# Nanobody substitutions against a Colicin-E5 Imm protein

The target, the Colicin-E5 Imm protein from Kordiimonas: MAIIRDHLYENSEDFFALDGSAVMFLSSEAAIEVCLQCASKGQVVLGIEGGNWKAQRFQIALDCIFDGVEPPVTANAAHENNVRISEVIKKESKKRDVFIVTSMKMDGSED

The starting nanobody: QVQLQESGGGLVQAGGSLRLSCAASGQTSSIRAMGWFRQAPGKEREFVALIRFRTKLAYYADSVQGRFTISRDNAETTVYLQMNSLKPEDTAVYYCAANVRREIRDVNYLDYWGQGTQVTVSS

The site centered on the target's strand residues E49, I60 and I65–D67, flanked by loops carrying A22, L62 and E70 and a helix bearing E92. The binder met it mainly with CDR2 and CDR3. Numbering is sequential along each chain, with no antibody scheme applied. All structures and binding effects were computed, not measured.

## L50G/L57I/Y59V

Bearing these CDR2 substitutions, the binder was predicted to bind less strongly. Its Y59 had hydrogen-bonded to target E49 and rested against I60, while both leucines only grazed the target. Valine cannot make that bond, but the mutant had no reliable pose to show which change mattered.

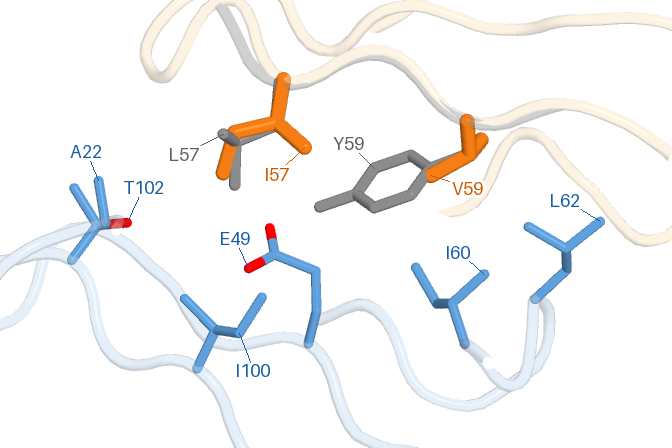
Y59V and L57I laid onto the earlier pose near target A22, E49 and I60, with old side chains gray, new ones orange and target residues blue. Here and below, any dashes link polar atoms that lie close in one sampled model; the description keeps to bonds found in a majority of the models.

## R52N/R54D/V107A

Under R52N/R54D/V107A, predicted affinity fell sharply. Binder R52 had formed salt bridges with target E49 and D67, R54 with D67 and E70, and V107 had touched target L62. No dependable pose emerged; trading positive charge for negative beside this acidic patch was a plausible cause.

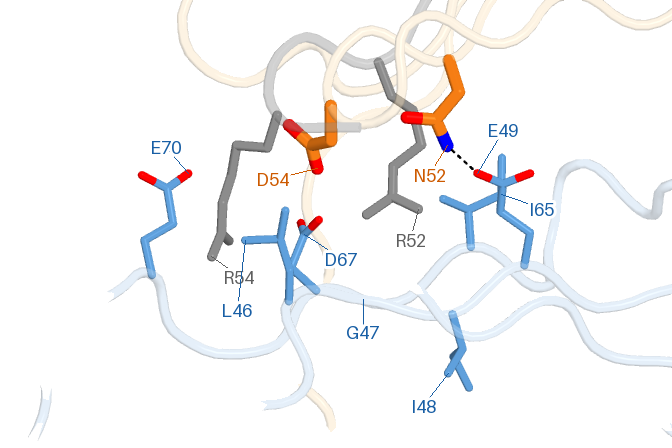
R54D and R52N with target E49, D67 and E70.

## R52K/R54G/R105N

The binder with R52K/R54G/R105N fell far short of the running best in predicted binding, and its placement was uncertain. In CDR3, R105 had lain against target F66 and paired with E92. Of the affected positions only 52 kept its charge, so the combined loss of ion pairs may have been too much.

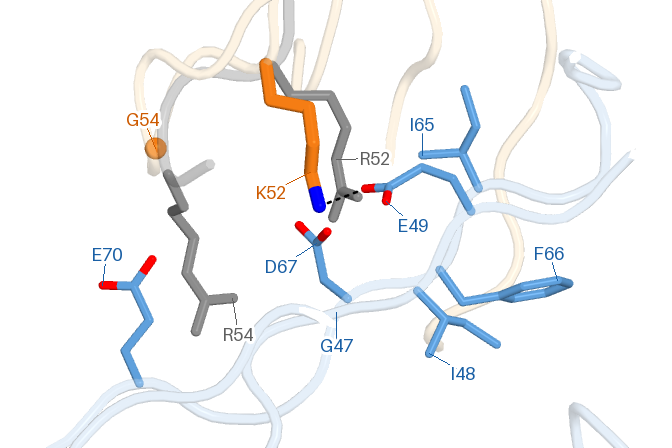
R52K and R54G with target E49, D67 and E70.

## R52F

With R52F, the binder was expected to hold the target less tightly. The ring packed against target E49, I60 and I65 but could not replace the arginine's salt bridges. The pose shifted, costing binder R54 its hydrogen bonds to the target backbone and Y59 its bond to E49.

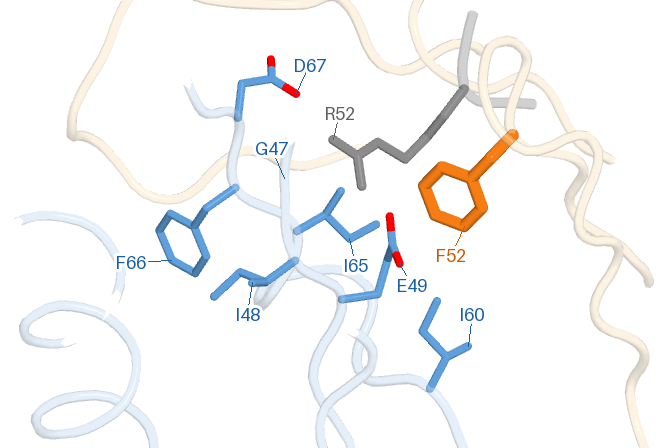
R52F with target E49, I60, I65 and D67.

## R52K/Y59H/R102K

Under R52K/Y59H/R102K, computed affinity stayed about level, and the starting design remained the running best. In a shifted pose, binder K52 kept the salt bridge to target E49, though not D67, and H59 still hydrogen-bonded to E49. Binder K102 lost the backbone bond to D67 but also the arginine's proximity to like-charged target R84. Preserving the E49 interactions may have cushioned the changes.

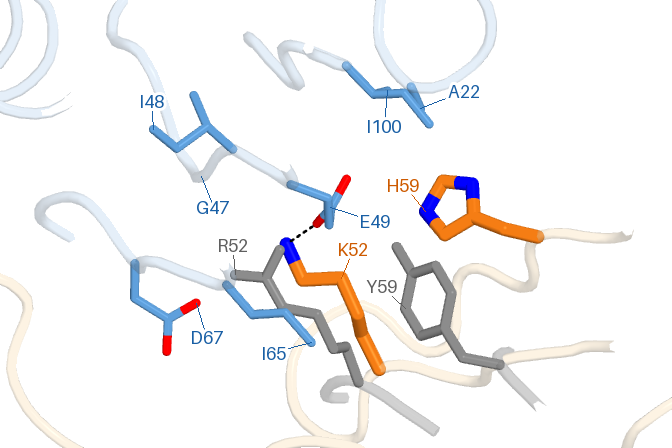
R52K and Y59H with target E49, I65, D67 and I100.

## Y59N

The binder with Y59N was predicted to underperform the running best by a wide margin, with no trustworthy pose. Asparagine can hydrogen-bond, but it was probably too short to reach target E49 and had no ring to cover I60.

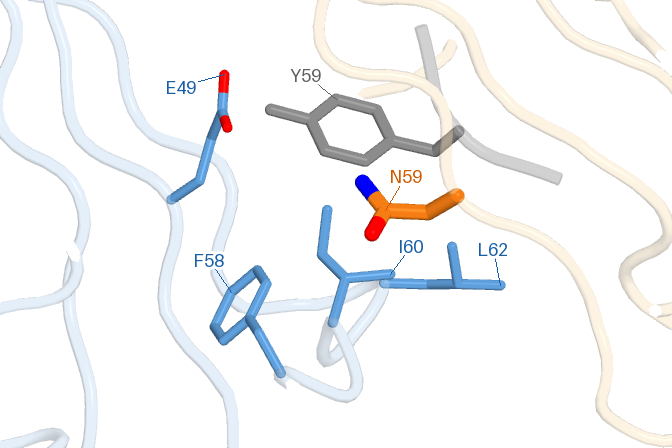
Y59N with target E49 and I60.

## S30G/R54S/V107L

Bearing S30G/R54S/V107L, the binder showed weaker modelled binding. Its position 30, in CDR1, made no lasting contact before or after, and L107 still touched target L62. Binder S54 gave up the arginine's contacts with target D67–E70, although R52 gained a bond to the target's I48 backbone.

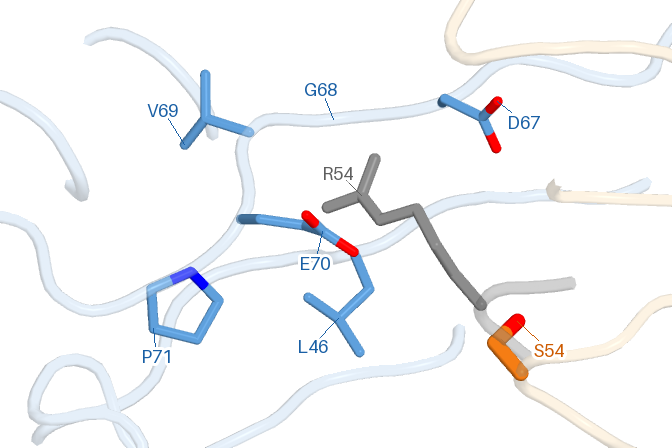
R54S with target D67, G68, V69 and E70.

## R54S

Under R54S alone, predicted affinity hardly moved. The serine hydrogen-bonded to target D67, and binder R52 again reached the I48 backbone. The salt bridges of R54 thus looked dispensable, suggesting that the preceding mutant's loss involved S30G, V107L or the combination.

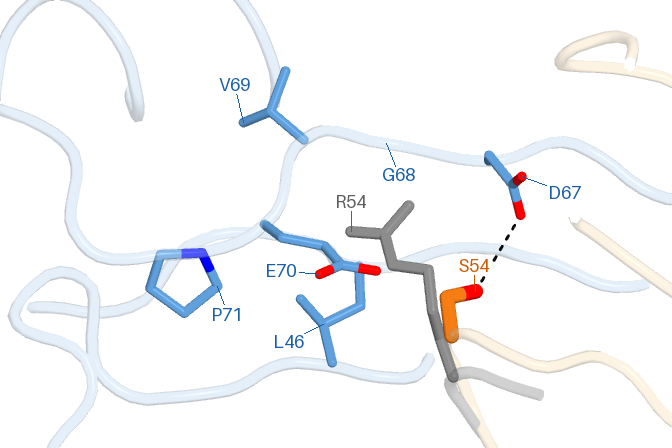
R54S with target L46, D67 and E70.

## R54K/L57R/I104Y

The binder with R54K/L57R/I104Y roughly matched the running best in computed binding and was not kept. Its K54 paired with target E70, and R57 hydrogen-bonded to the target's A22 backbone while packing against A22 and I100. Binder Y104 lost the isoleucine's backbone bond to target I65, so gains and losses may have cancelled.

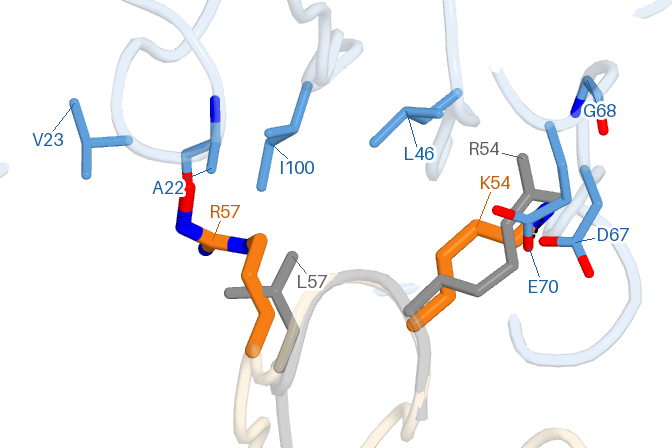
R54K and L57R with target A22, L46, E70 and I100.

## R54D

Carrying R54D, the binder was predicted to bind more weakly and could not be placed with confidence. Since serine had been tolerated here, repulsion from target D67 and E70 was a likelier explanation than the missing arginine.

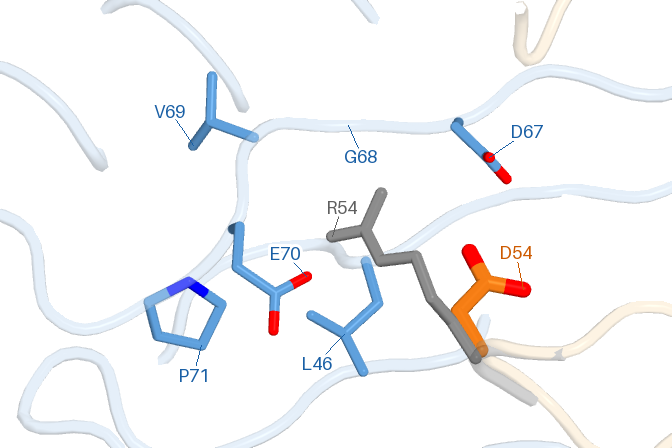
R54D laid onto the earlier pose near target D67 and E70.

## R52Y

Under R52Y, expected affinity dropped. Like phenylalanine, the tyrosine lay against target E49, I60 and I65, forfeited the salt bridges and shifted the pose. Nonpolar contact apparently could not substitute for a cation between the target's carboxylates.

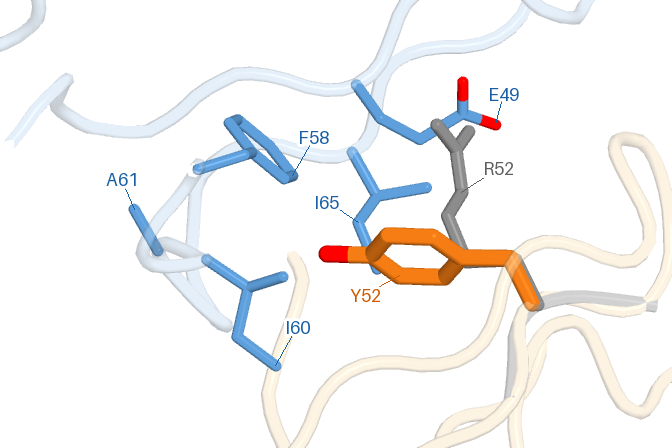
R52Y with target E49, I60 and I65, the old binder laid onto the new pose.

## R52H/R54Y/L57H

The binder with R52H/R54Y/L57H trailed the running best in predicted binding. Its H52 hydrogen-bonded to target D67, Y54 to E70, and H57 to E49 and the A22 backbone. These largely neutral partners may not have made up for the lost salt bridges, particularly those of R52.

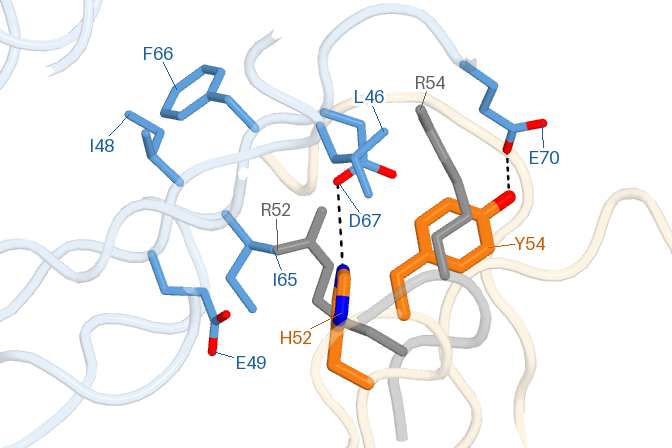
R54Y and R52H with target E49, D67 and E70.

## Y59E

Bearing Y59E, the binder had weaker computed binding and no settled pose. The substitution removed the ring from target I60 and would put a carboxylate beside target E49, probably turning a hydrogen bond into repulsion.

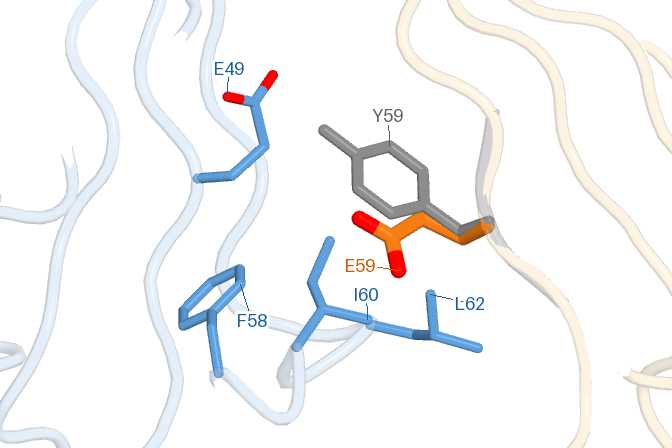
Y59E laid onto the earlier pose near target E49 and I60.

## R54I

Under R54I, predicted affinity rose, and this mutant became the running best. The isoleucine packed against target D67 and E70 without the arginine's polar bonds, while binder R52 gained the bond to the target's I48 backbone. Serine had allowed that bond too, so the advantage probably came from the added nonpolar packing.

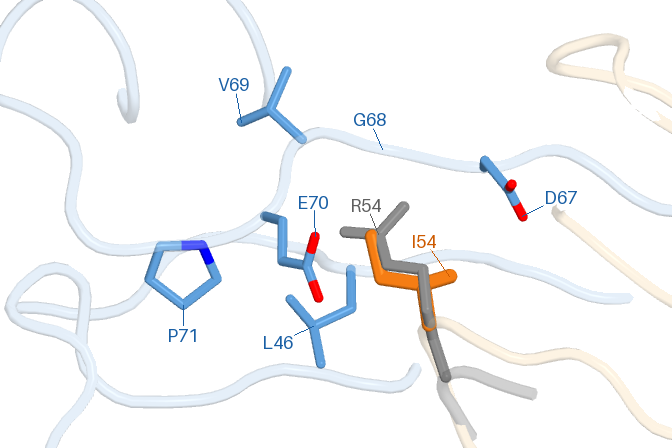
R54I with target L46, D67 and E70.

## L57R/A58T/Y109K

The binder with L57R/A58T/Y109K, added to R54I, was predicted to outbind the running best by a large margin and replaced it. Where leucine had merely touched target A22, R57 also bonded to its backbone and formed a salt bridge with E49. Binder T58 and K109, like their predecessors, made no stable contact.

Elsewhere, binder T55 settled against target G47, Y59 against L62, and V107 gained a backbone bond to L62, while R32 lost its salt bridge to D67. R57 was the most visible contributor, but it was never tested alone, and its earlier combination had brought no gain.

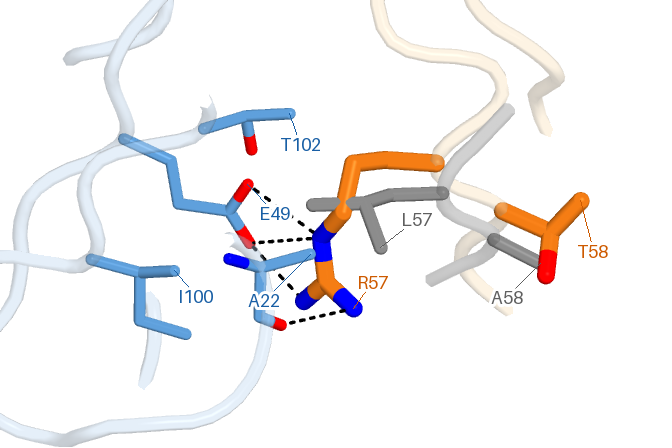
L57R and A58T with target A22, E49 and I100.

## I104V

With I104V, the binder was expected to bind far less strongly. The valine kept the packing and backbone bond with target I65 but lost the backbone bond to C64. Contacts of binder R52, T55 and Y59 with target I48, G47 and L62, respectively, also vanished, suggesting that the isoleucine's extra carbon helped seat the whole interface.

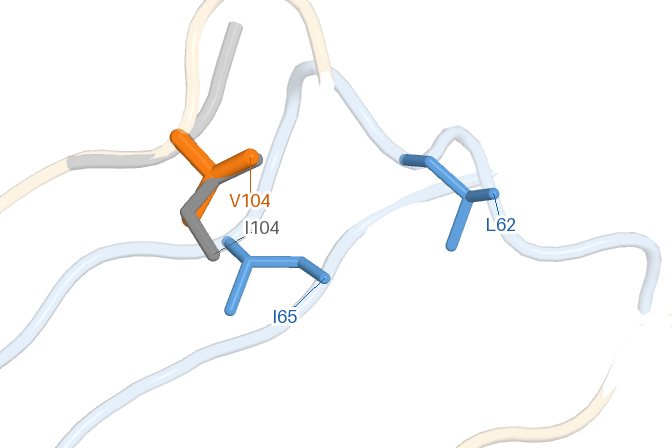
I104V with target L62 and I65.

## V107F

Under V107F, modelled affinity fell steeply. The ring touched target L62 and I65, but the backbone bond to L62 disappeared, along with the same CDR2 contacts lost with I104V. The bulkier side chain probably held the binder away from the target loop.

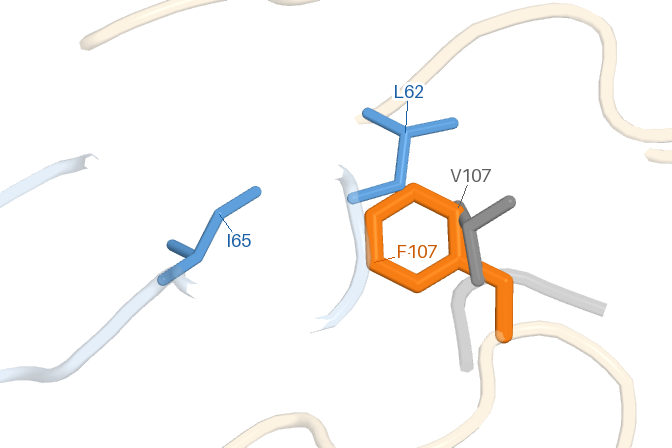
V107F with target L62 and I65.

## The final design and what the target wants

The best design overall carried R54I/L57R/A58T/Y109K, had a confidently modelled interface and was predicted to bind far better than the start.

Its sequence: QVQLQESGGGLVQAGGSLRLSCAASGQTSSIRAMGWFRQAPGKEREFVALIRFITKRTYYADSVQGRFTISRDNAETTVYLQMNSLKPEDTAVYYCAANVRREIRDVNKLDYWGQGTQVTVSS

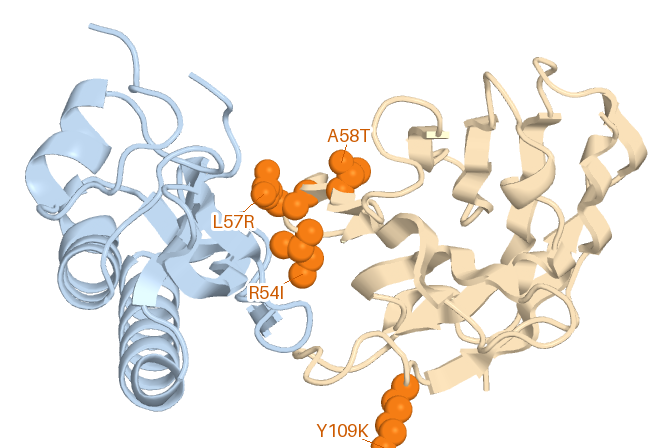
The final complex, with the target pale blue, the binder pale orange and side chains that differ from the start as orange spheres.

In CDR2, the predictions favored surrounding target E49 with a cation at binder position 52, a hydrogen-bonding ring at 59 and probably arginine at 57. Arginine at 52 also reached target D67; lysine there and histidine at 59 were tolerated in a combined mutant. At binder position 54, isoleucine against target L46 and E70 did best despite the acidic surroundings.

In CDR3, they favored a close backbone fit along target L62–D67, with isoleucine at binder position 104 and valine at 107. Binder R105 on target F66 and E92, and framework F47 on L62, completed the interface, though neither was tested alone. The predictions argued against acids at binder positions 54 and 59, aromatics at 52, a short side chain at 59, trimming 104 to valine and a bulky ring at 107.